Changes to an antibody Fv against a Methylobacterium helix-turn-helix regulator

The target, a helix-turn-helix transcriptional regulator from an unclassified Methylobacterium (possibly one domain of it): MITPAQCRAARALLDWSREQLATAARIGLRTLVDFERGARDPHHATLEAIERALGEAGVTTDLSKGNGLGVRLIGVDPALQEHVE

The starting Fv: VH: EVQLQESGPSLVKPSQTLSLTCSVTGDSVSEHSWSWIRKFPGNKLEYMGYIDDEGSTNYHPSLKSRISITRDTSKNQYYLQLNSVTTEDTATYYCARLVSGYWGQGTSVTVSS VL: DIVLTQSPATLSVTPGDSVSLSCRASQSILRILHWYQQKSHESPRLLIKYVTDLESGIPSRFSGSGSGTDFTLSINSVETEDFGMYFCQQDRGKPWTFGGGTKLEIK

The two are predicted to dock like this:
Amino acid sequence: MITPAQCRAARALLDWSREQLATAARIGLRTLVDFERGARDPHHATLEAIERALGEAGVTTDLSKGNGLGVRLIGVDPALQEHVE
Amino acid sequence: EVQLQESGPSLVKPSQTLSLTCSVTGDSVSEHSWSWIRKFPGNKLEYMGYIDDEGSTNYHPSLKSRISITRDTSKNQYYLQLNSVTTEDTATYYCARLVSGYWGQGTSVTVSS
Amino acid sequence: DIVLTQSPATLSVTPGDSVSLSCRASQSILRILHWYQQKSHESPRLLIKYVTDLESGIPSRFSGSGSGTDFTLSINSVETEDFGMYFCQQDRGKPWTFGGGTKLEIK
């Protein structure tokens, strides 16, 4: 399941605010803020909603073949990638 | 109920700085992300940038050398500064909460000598 | 830049007609596409987020579909208050861009 650090990194790859991700995931902004700050263990459905919204935007946390907790932007035009960092 | 209201000059001379204020009621500026959008003559809309809930900014690449978006959470306001304006900056300017239906009424700004 | 091309530029209809407005992206924006309405002398009004998510208070006669590069806003049985401009907008890739708009007008 996605971690707070992966979530912050994913938003950076997309140039998204917490507001954009919370809206895409159909969760409350406060819920996302609390998750990213590590203030609460969110419901499993909340984590699934976040992962689904990021996947629909082209970012995956599925690193099952690696040992890292990174995130990866999939199928993105190189011009779009230059602004993620 | 959330309401946004733009204010500022309606006329600015070329090469000057355009400064606009968005006053927010019914919501806290510190708890959301807030944007500026403009509509040119001919109905073309341009997304200018935003300031997020942590005070970090994100700007349209073509504007980033001359745009500044800031906020004052104690006044519950956020601001647009656009430096070195030309007649091509003539537009109606809107403030809006990011990804929402909460927009100001818009303020018309003409850049002319 | 990702260009959003809306068609038709103008659509003339009678109240009660059902219509579809097209938005085409110059490259894939996945599902990161929003629809706005702007009536004369008013600010834009968000209708739909992320292709299909109807904003609170928007009538169910509005719906959206599509993905990738081709998107549609549908209005089932147009009402008199629906006349005005319609814009699509993407925030998948910077700069974030709007379409040129479709004017929905009474026939």

Heavy-chain residues carry the prefix H:, light-chain residues L:, and target residues none, with numbering sequential along each chain. However plausible they look, the structures and binding effects described here were all computed, and none was measured.

The starting site centred on the loop from Asp15 to Ser17 and the helix running on through Arg18, Glu19, Gln20, Thr23 and Ala24. The heavy chain met Arg18 with two acidic side chains and hydrogen bonded to Glu19, while both chains surrounded Gln20. The light chain also paired with Arg26 and reached across Trp16 to Ala57 and Asp77. Each mutant was made from, and compared with, the best design up to that point, called the working design.

1. The first mutant carried L:p.Thr52Ile in CDR-L2, where the threonine had no persistent contact with the target. Predicted affinity was essentially unchanged, and the starting Fv remained the working design. The isoleucine found no partner either, so the extra hydrophobic surface probably had nothing to cover. A salt bridge appeared elsewhere, between H:Glu54 and Arg37, without evident benefit.

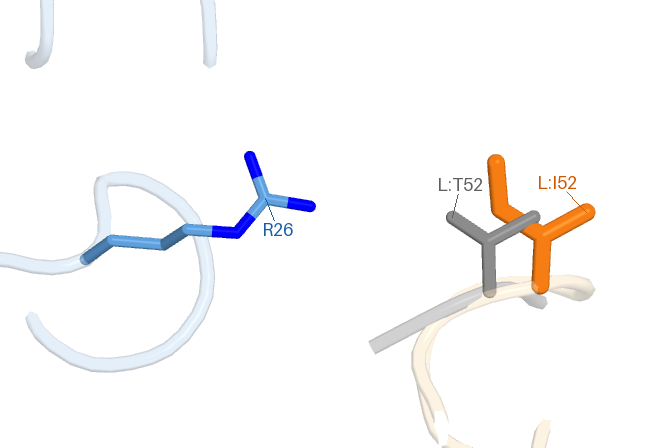
L:p.Thr52Ile is shown near Arg26, with the old side chain gray, the new one orange and target residues blue. These views use one predicted model apiece and draw its polar contacts as dashes; the text counts only contacts that most of the models share.

2. H:p.Ser33Ile in CDR-H1 came together with H:p.Val99Thr in CDR-H3. The serine had hydrogen bonded to Glu19 through its backbone, and the valine had rested against Gln20 and Thr23. By the model, this mutant was far less likely to bind, and it was dropped. It could not be placed reliably on the target. A branched side chain may have crowded Glu19, or a hydroxyl may have spoiled the valine's packing, but the two effects could not be separated.

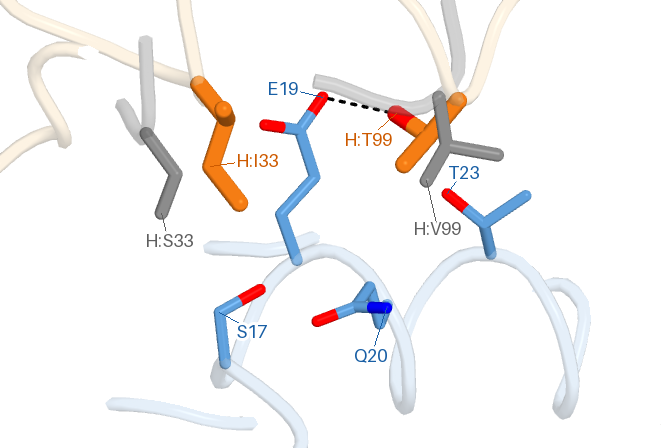
H:p.Ser33Ile and H:p.Val99Thr are shown with Ser17, Glu19, Gln20 and Thr23.

3. H:p.Asp53His replaced a CDR-H2 aspartate that formed a salt bridge with Arg18. Predicted affinity fell, and the aspartate stayed. No trustworthy binding geometry emerged. Histidine is larger and lacks the negative charge, which presumably made it a poorer neighbour for the arginine.

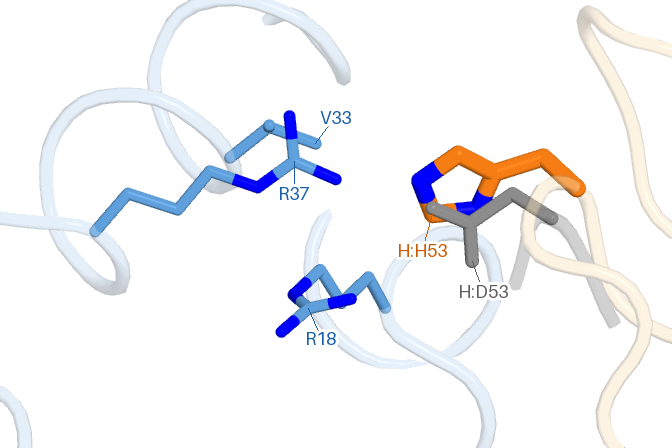
H:p.Asp53His is shown with Arg18, Val33 and Arg37.

4. At the base of CDR-H3, H:p.Arg97Pro replaced an arginine that only grazed Glu19. The mutant was more likely to bind, by the model, and became the working design. The proline made no lasting target contact itself. However, H:Ser33 gained a hydrogen bond to Glu19, H:Val99 packed against that same glutamate, and H:Glu54 paired with Arg37, while H:His32 left Leu29. The benefit was probably indirect, with proline restraining the loop or the arginine's removal letting its neighbours settle around Glu19.

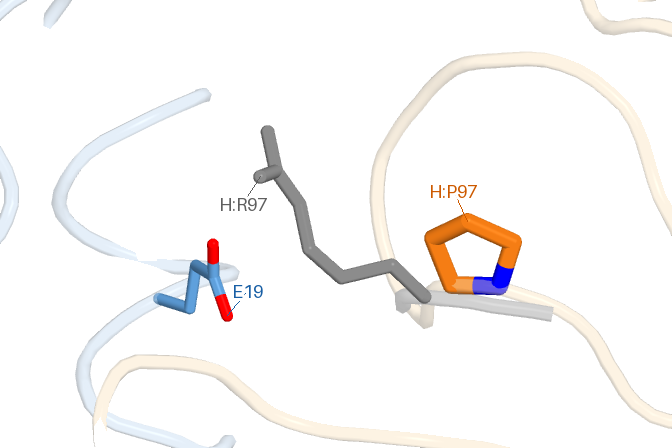
H:p.Arg97Pro is shown with Glu19.

5. H:p.Asp52Glu lengthened a CDR-H2 side chain that lay at the very edge of contact with Ser17 and Arg18. Predicted affinity went down, so the change was not kept. The glutamate packed against Ser17, and L:Ile2 reached Leu80, but H:Tyr50 lost its hydrogen bonds to the backbone of Asp15 and Ser17, and the bridge from H:Glu54 to Arg37 opened. The extra methylene seems to have pushed on a loop that already fitted.

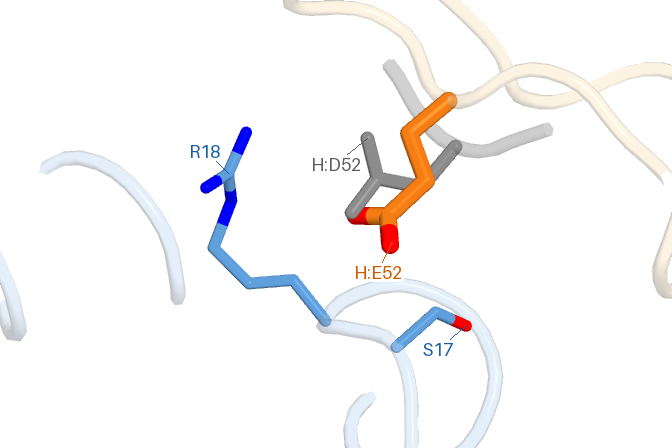
H:p.Asp52Glu is shown with Ser17 and Arg18.

6. This mutant combined L:p.Ile32Ser in CDR-L1 with L:p.Lys94His in CDR-L3. The isoleucine had packed against Trp16 and Ala57, and the lysine against Asp15. Predicted affinity fell sharply, and both changes were discarded. The model gave no dependable complex. Serine would leave a hydrophobic patch poorly covered, and histidine would take most of the positive charge away from beside an aspartate, so either or both could have been responsible.

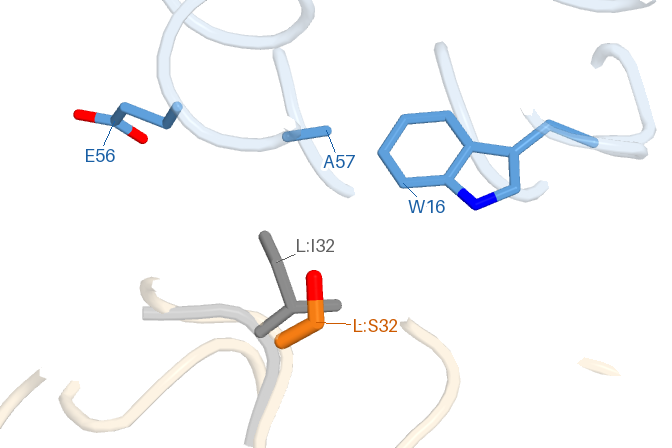
L:p.Ile32Ser, one of the two changes, is shown with Trp16, Glu56 and Ala57.

7. L:p.Tyr50Asp changed a CDR-L2 tyrosine that lay against Trp16, Thr23 and Ala24 and hydrogen bonded to the backbone of Gln20. The model made this mutant less likely to bind, and the tyrosine was retained. The mutant's position on the target was uncertain. A short, charged aspartate could probably neither cover that largely nonpolar surface nor donate the hydrogen bond.

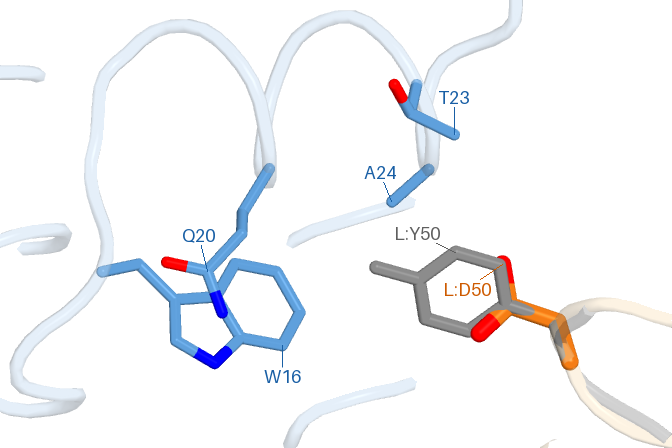
L:p.Tyr50Asp is shown with Trp16, Gln20, Thr23 and Ala24, with the mutant laid onto the earlier design's pose.

8. In CDR-L1, L:p.Leu30Trp replaced a leucine whose only partner was Ala57. Predicted affinity rose greatly, and this became the working design. The tryptophan kept Ala57 and spread over Gly58, Ile74, Val76, Asp77 and Pro78. Next door, L:Arg31 packed against Glu56 and made a main-chain hydrogen bond with it, while L:Arg92 reached Leu14. The broad indole apparently filled a surface that leucine was too small to span, outweighing the loss of the hydrogen bond from H:Tyr50 to Asp15 and the bridge from H:Glu54 to Arg37.

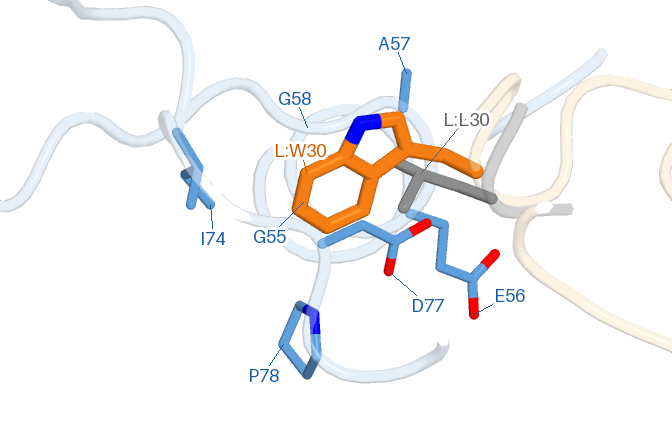
L:p.Leu30Trp is shown with Gly55, Glu56, Ala57, Gly58, Ile74, Asp77 and Pro78.

9. H:p.Tyr50Met in CDR-H2 was paired with H:p.Leu98Tyr in CDR-H3. The old tyrosine had packed against Ser17 and hydrogen bonded to its backbone, and the leucine had touched Gln20. By the model, the pair made binding more likely, and both entered the working design. H:Met50 now met Gln20, and H:Tyr98 lay along Glu19, Gln20 and Thr23, although H:Val99 lost Glu19 and Gln20. H:Ser33 gained a hydrogen bond to Ser17 and packed against Glu19, and H:Asn58 bonded to the backbone of Asp15. The new ring may have covered the helix better while the slimmer methionine let polar neighbours approach, but neither change was tested alone.

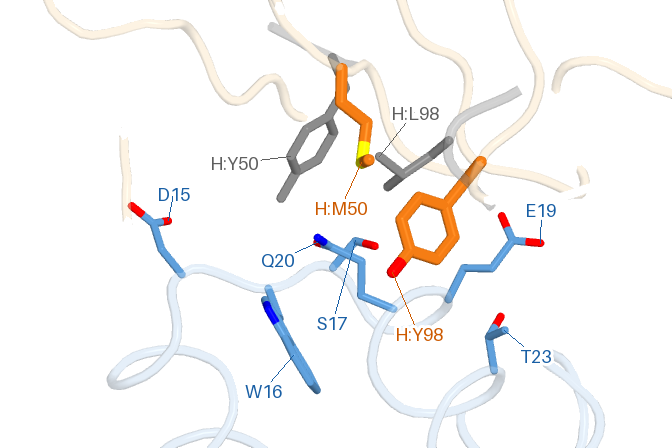
H:p.Tyr50Met and H:p.Leu98Tyr are shown with Asp15, Trp16, Ser17, Glu19, Gln20 and Thr23.

10. L:p.Lys94Ala shortened the CDR-L3 lysine, which by now both packed against Asp15 and formed a salt bridge with it. A large fall in predicted affinity followed, and the lysine stayed. Alanine scarcely reached Asp15, and farther away L:Ser28 and L:Thr69 lost Leu80. This single change suggested that a long, positive side chain mattered here, in keeping with the earlier double mutant containing histidine.

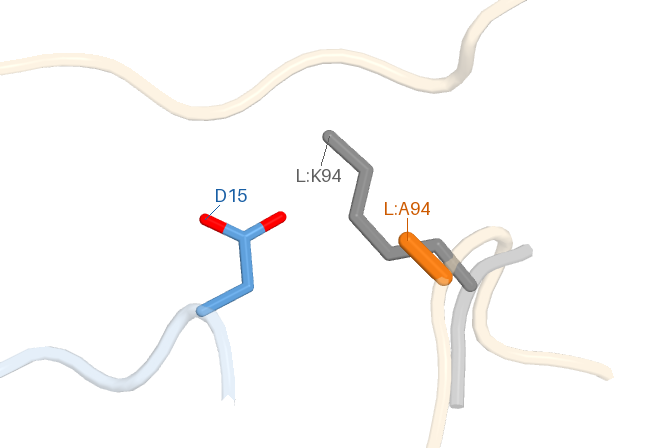
L:p.Lys94Ala is shown with Asp15.

11. L:p.Trp30Leu put the original residue back in place of the tryptophan lying on Ala57, Gly58, Ile74 and Val76 through Pro78. The mutant was much less likely to bind, by the model, so the tryptophan was kept. Leucine again touched only Ala57, and L:Ser28 lost its contacts with Asp77 and Leu80. The indole thus appeared both to supply its own packing and to hold the target's C-terminal segment near the rest of CDR-L1.

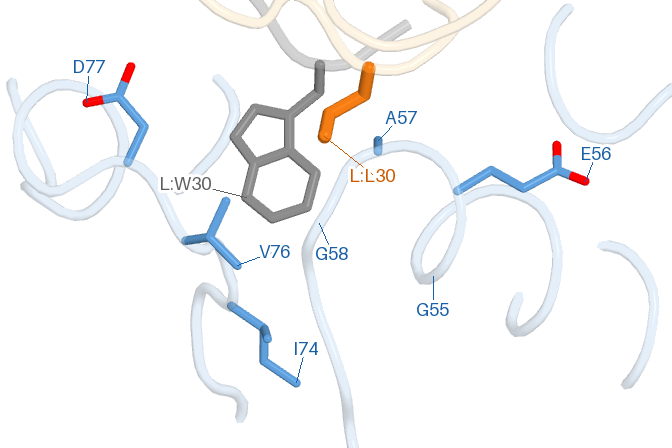
L:p.Trp30Leu is shown with Gly55, Glu56, Ala57, Gly58, Ile74, Val76 and Asp77.

12. H:p.Asp53Phe was combined with L:p.Trp96Leu in CDR-L3. In this working design the aspartate sat against Leu29, and the tryptophan against Gln20. Predicted affinity dropped steeply, and neither change was carried forward. No convincing arrangement of the complex was found. Phenylalanine, like histidine before it, put a ring in place of a small acid near Arg18, while leucine offered Gln20 less surface. How much each contributed remained unknown.

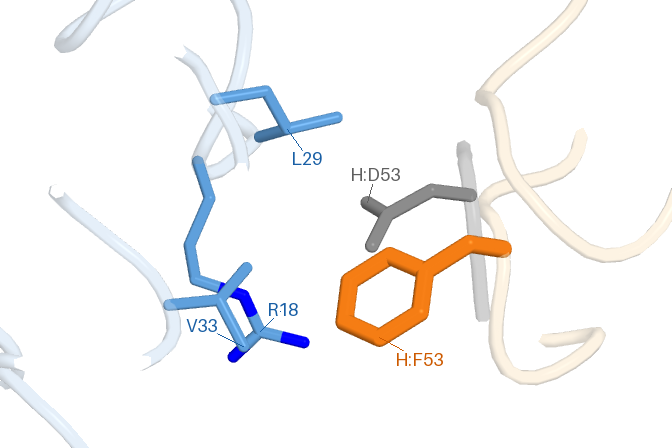
H:p.Asp53Phe is shown with Arg18, Leu29 and Val33, with the mutant laid onto the earlier design's pose.

13. H:p.Ser33Thr added a methyl group to a serine that hydrogen bonded to Ser17 and held Glu19 through side-chain and backbone hydrogen bonds and packing. The model rated this mutant less likely to bind, leaving the working design as it was. Threonine preserved the Glu19 contacts but lost the bond to Ser17. Elsewhere, L:Trp96 came off Gln20 and L:Arg92 gained packing against Ala57. There seemed to be little room for a branched side chain, which would also fit the earlier mutant containing isoleucine.

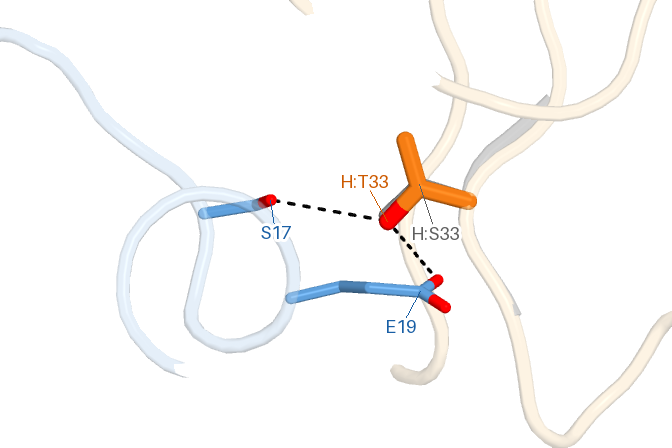
H:p.Ser33Thr is shown with Ser17 and Glu19.

14. L:p.Arg31Asp and L:p.Asp53Glu were made together. The arginine had packed against Glu56 and shared a main-chain hydrogen bond with it, and the aspartate had formed a salt bridge with Arg26. Predicted affinity fell a long way, and the pair was set aside. The Fv shifted on the target, leaving L:Asp31 without a stable partner and L:Glu53 paired with Arg40. The heavy chain also lost contacts with Ser17, Glu19 and Thr23. Repulsion from Glu56 was a plausible cause, though the longer acid could also have displaced the Fv.

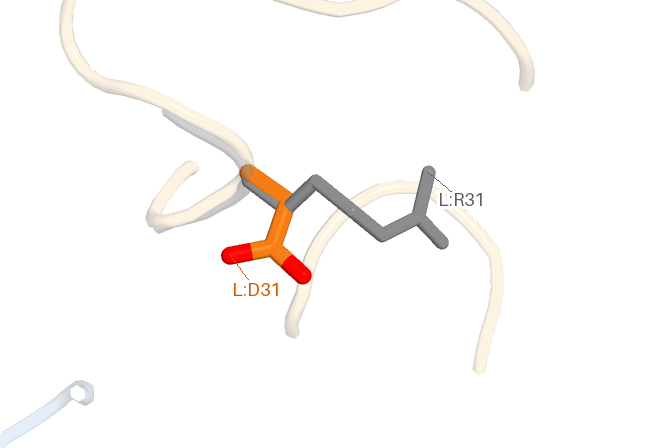
L:p.Arg31Asp is shown with the old binder laid onto the new pose, with no target residue close enough to be drawn.

15. L:p.Ile32Trp enlarged the CDR-L1 side chain lying against Trp16 and Ala57. By the model, binding became far less likely, and the isoleucine remained. The mutant could not be positioned with confidence. The indole was probably too bulky for this space, and together with the serine-containing mutant it pointed to a preference for a medium-sized hydrophobic residue.

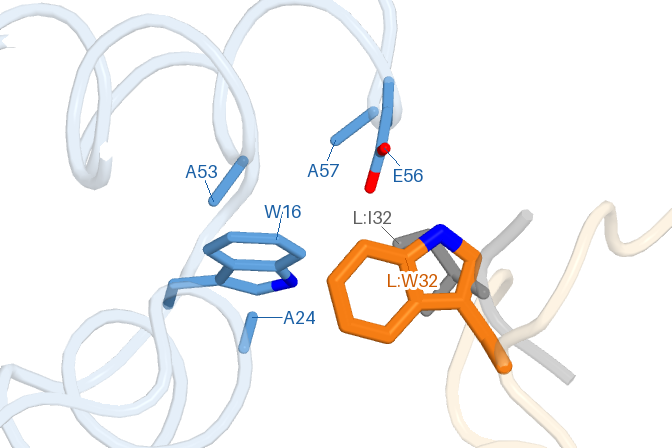
L:p.Ile32Trp is shown with Trp16, Ala24, Ala53, Glu56 and Ala57.

16. L:p.Ser28Trp replaced a CDR-L1 serine that hydrogen bonded to Asp77 and packed against both it and Leu80. Predicted affinity declined, and the serine was kept. The new ring touched Val76 instead, and L:Arg31 gained a salt bridge with Glu56, but L:Trp30 lost Asp77 and Pro78. A second indole probably disturbed the segment on which the first one lay, besides giving up the serine's hydrogen bond.

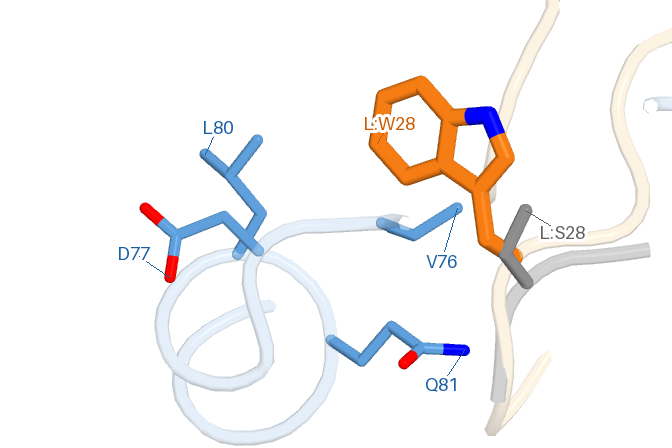
L:p.Ser28Trp is shown with Val76, Asp77, Leu80 and Gln81.

The best design overall was the ninth mutant, carrying H:p.Tyr50Met, H:p.Arg97Pro, H:p.Leu98Tyr and L:p.Leu30Trp. Its interface was modelled with confidence, and its predicted affinity was far above that of the starting Fv.

The final Fv: VH: EVQLQESGPSLVKPSQTLSLTCSVTGDSVSEHSWSWIRKFPGNKLEYMGMIDDEGSTNYHPSLKSRISITRDTSKNQYYLQLNSVTTEDTATYYCAPYVSGYWGQGTSVTVSS VL: DIVLTQSPATLSVTPGDSVSLSCRASQSIWRILHWYQQKSHESPRLLIKYVTDLESGIPSRFSGSGSGTDFTLSINSVETEDFGMYFCQQDRGKPWTFGGGTKLEIK

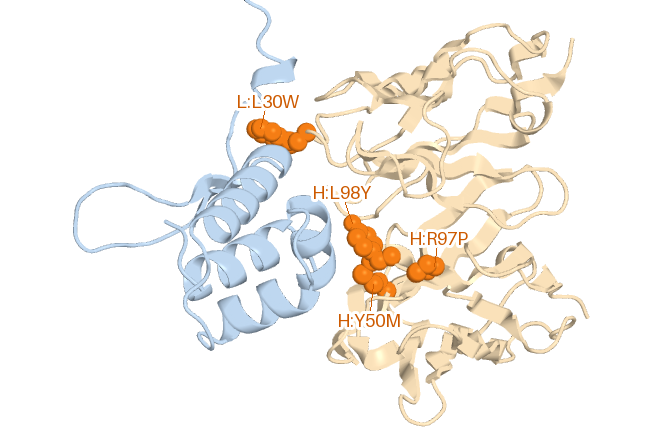
The whole final complex is shown with the target pale blue, the binder pale orange and the side chains that differ from the start as orange spheres.

Taken together, the predictions favored a binder that held both the helix around Glu19 and Gln20 and the neighbouring surface formed by Ala57, Gly58, Ile74 and Val76 through Pro78. The clearest preference was for a broad aromatic on that second surface, L:Trp30, flanked by a small hydrogen-bonding L:Ser28 at Asp77 and a medium-sized hydrophobic L:Ile32 at Trp16 and Ala57. Along the helix they favored the ring of L:Tyr50, a small unbranched H:Ser33 beside Ser17 and Glu19, and the combination of H:Met50 with H:Tyr98, with H:Pro97 helping indirectly.

Around the rim, the predictions favored a long positive L:Lys94 at Asp15 and short acids at H:Asp52 and H:Asp53 near Arg18. Support for L:Arg31 at Glu56, L:Asp53 at Arg26 and L:Trp96 at Gln20 was less direct, since these were changed only in pairs. The changes to avoid, by the model, were removing complementary charges, trading the aromatics at L:Trp30 and L:Tyr50 for smaller residues, and adding bulk where a side chain already fitted closely.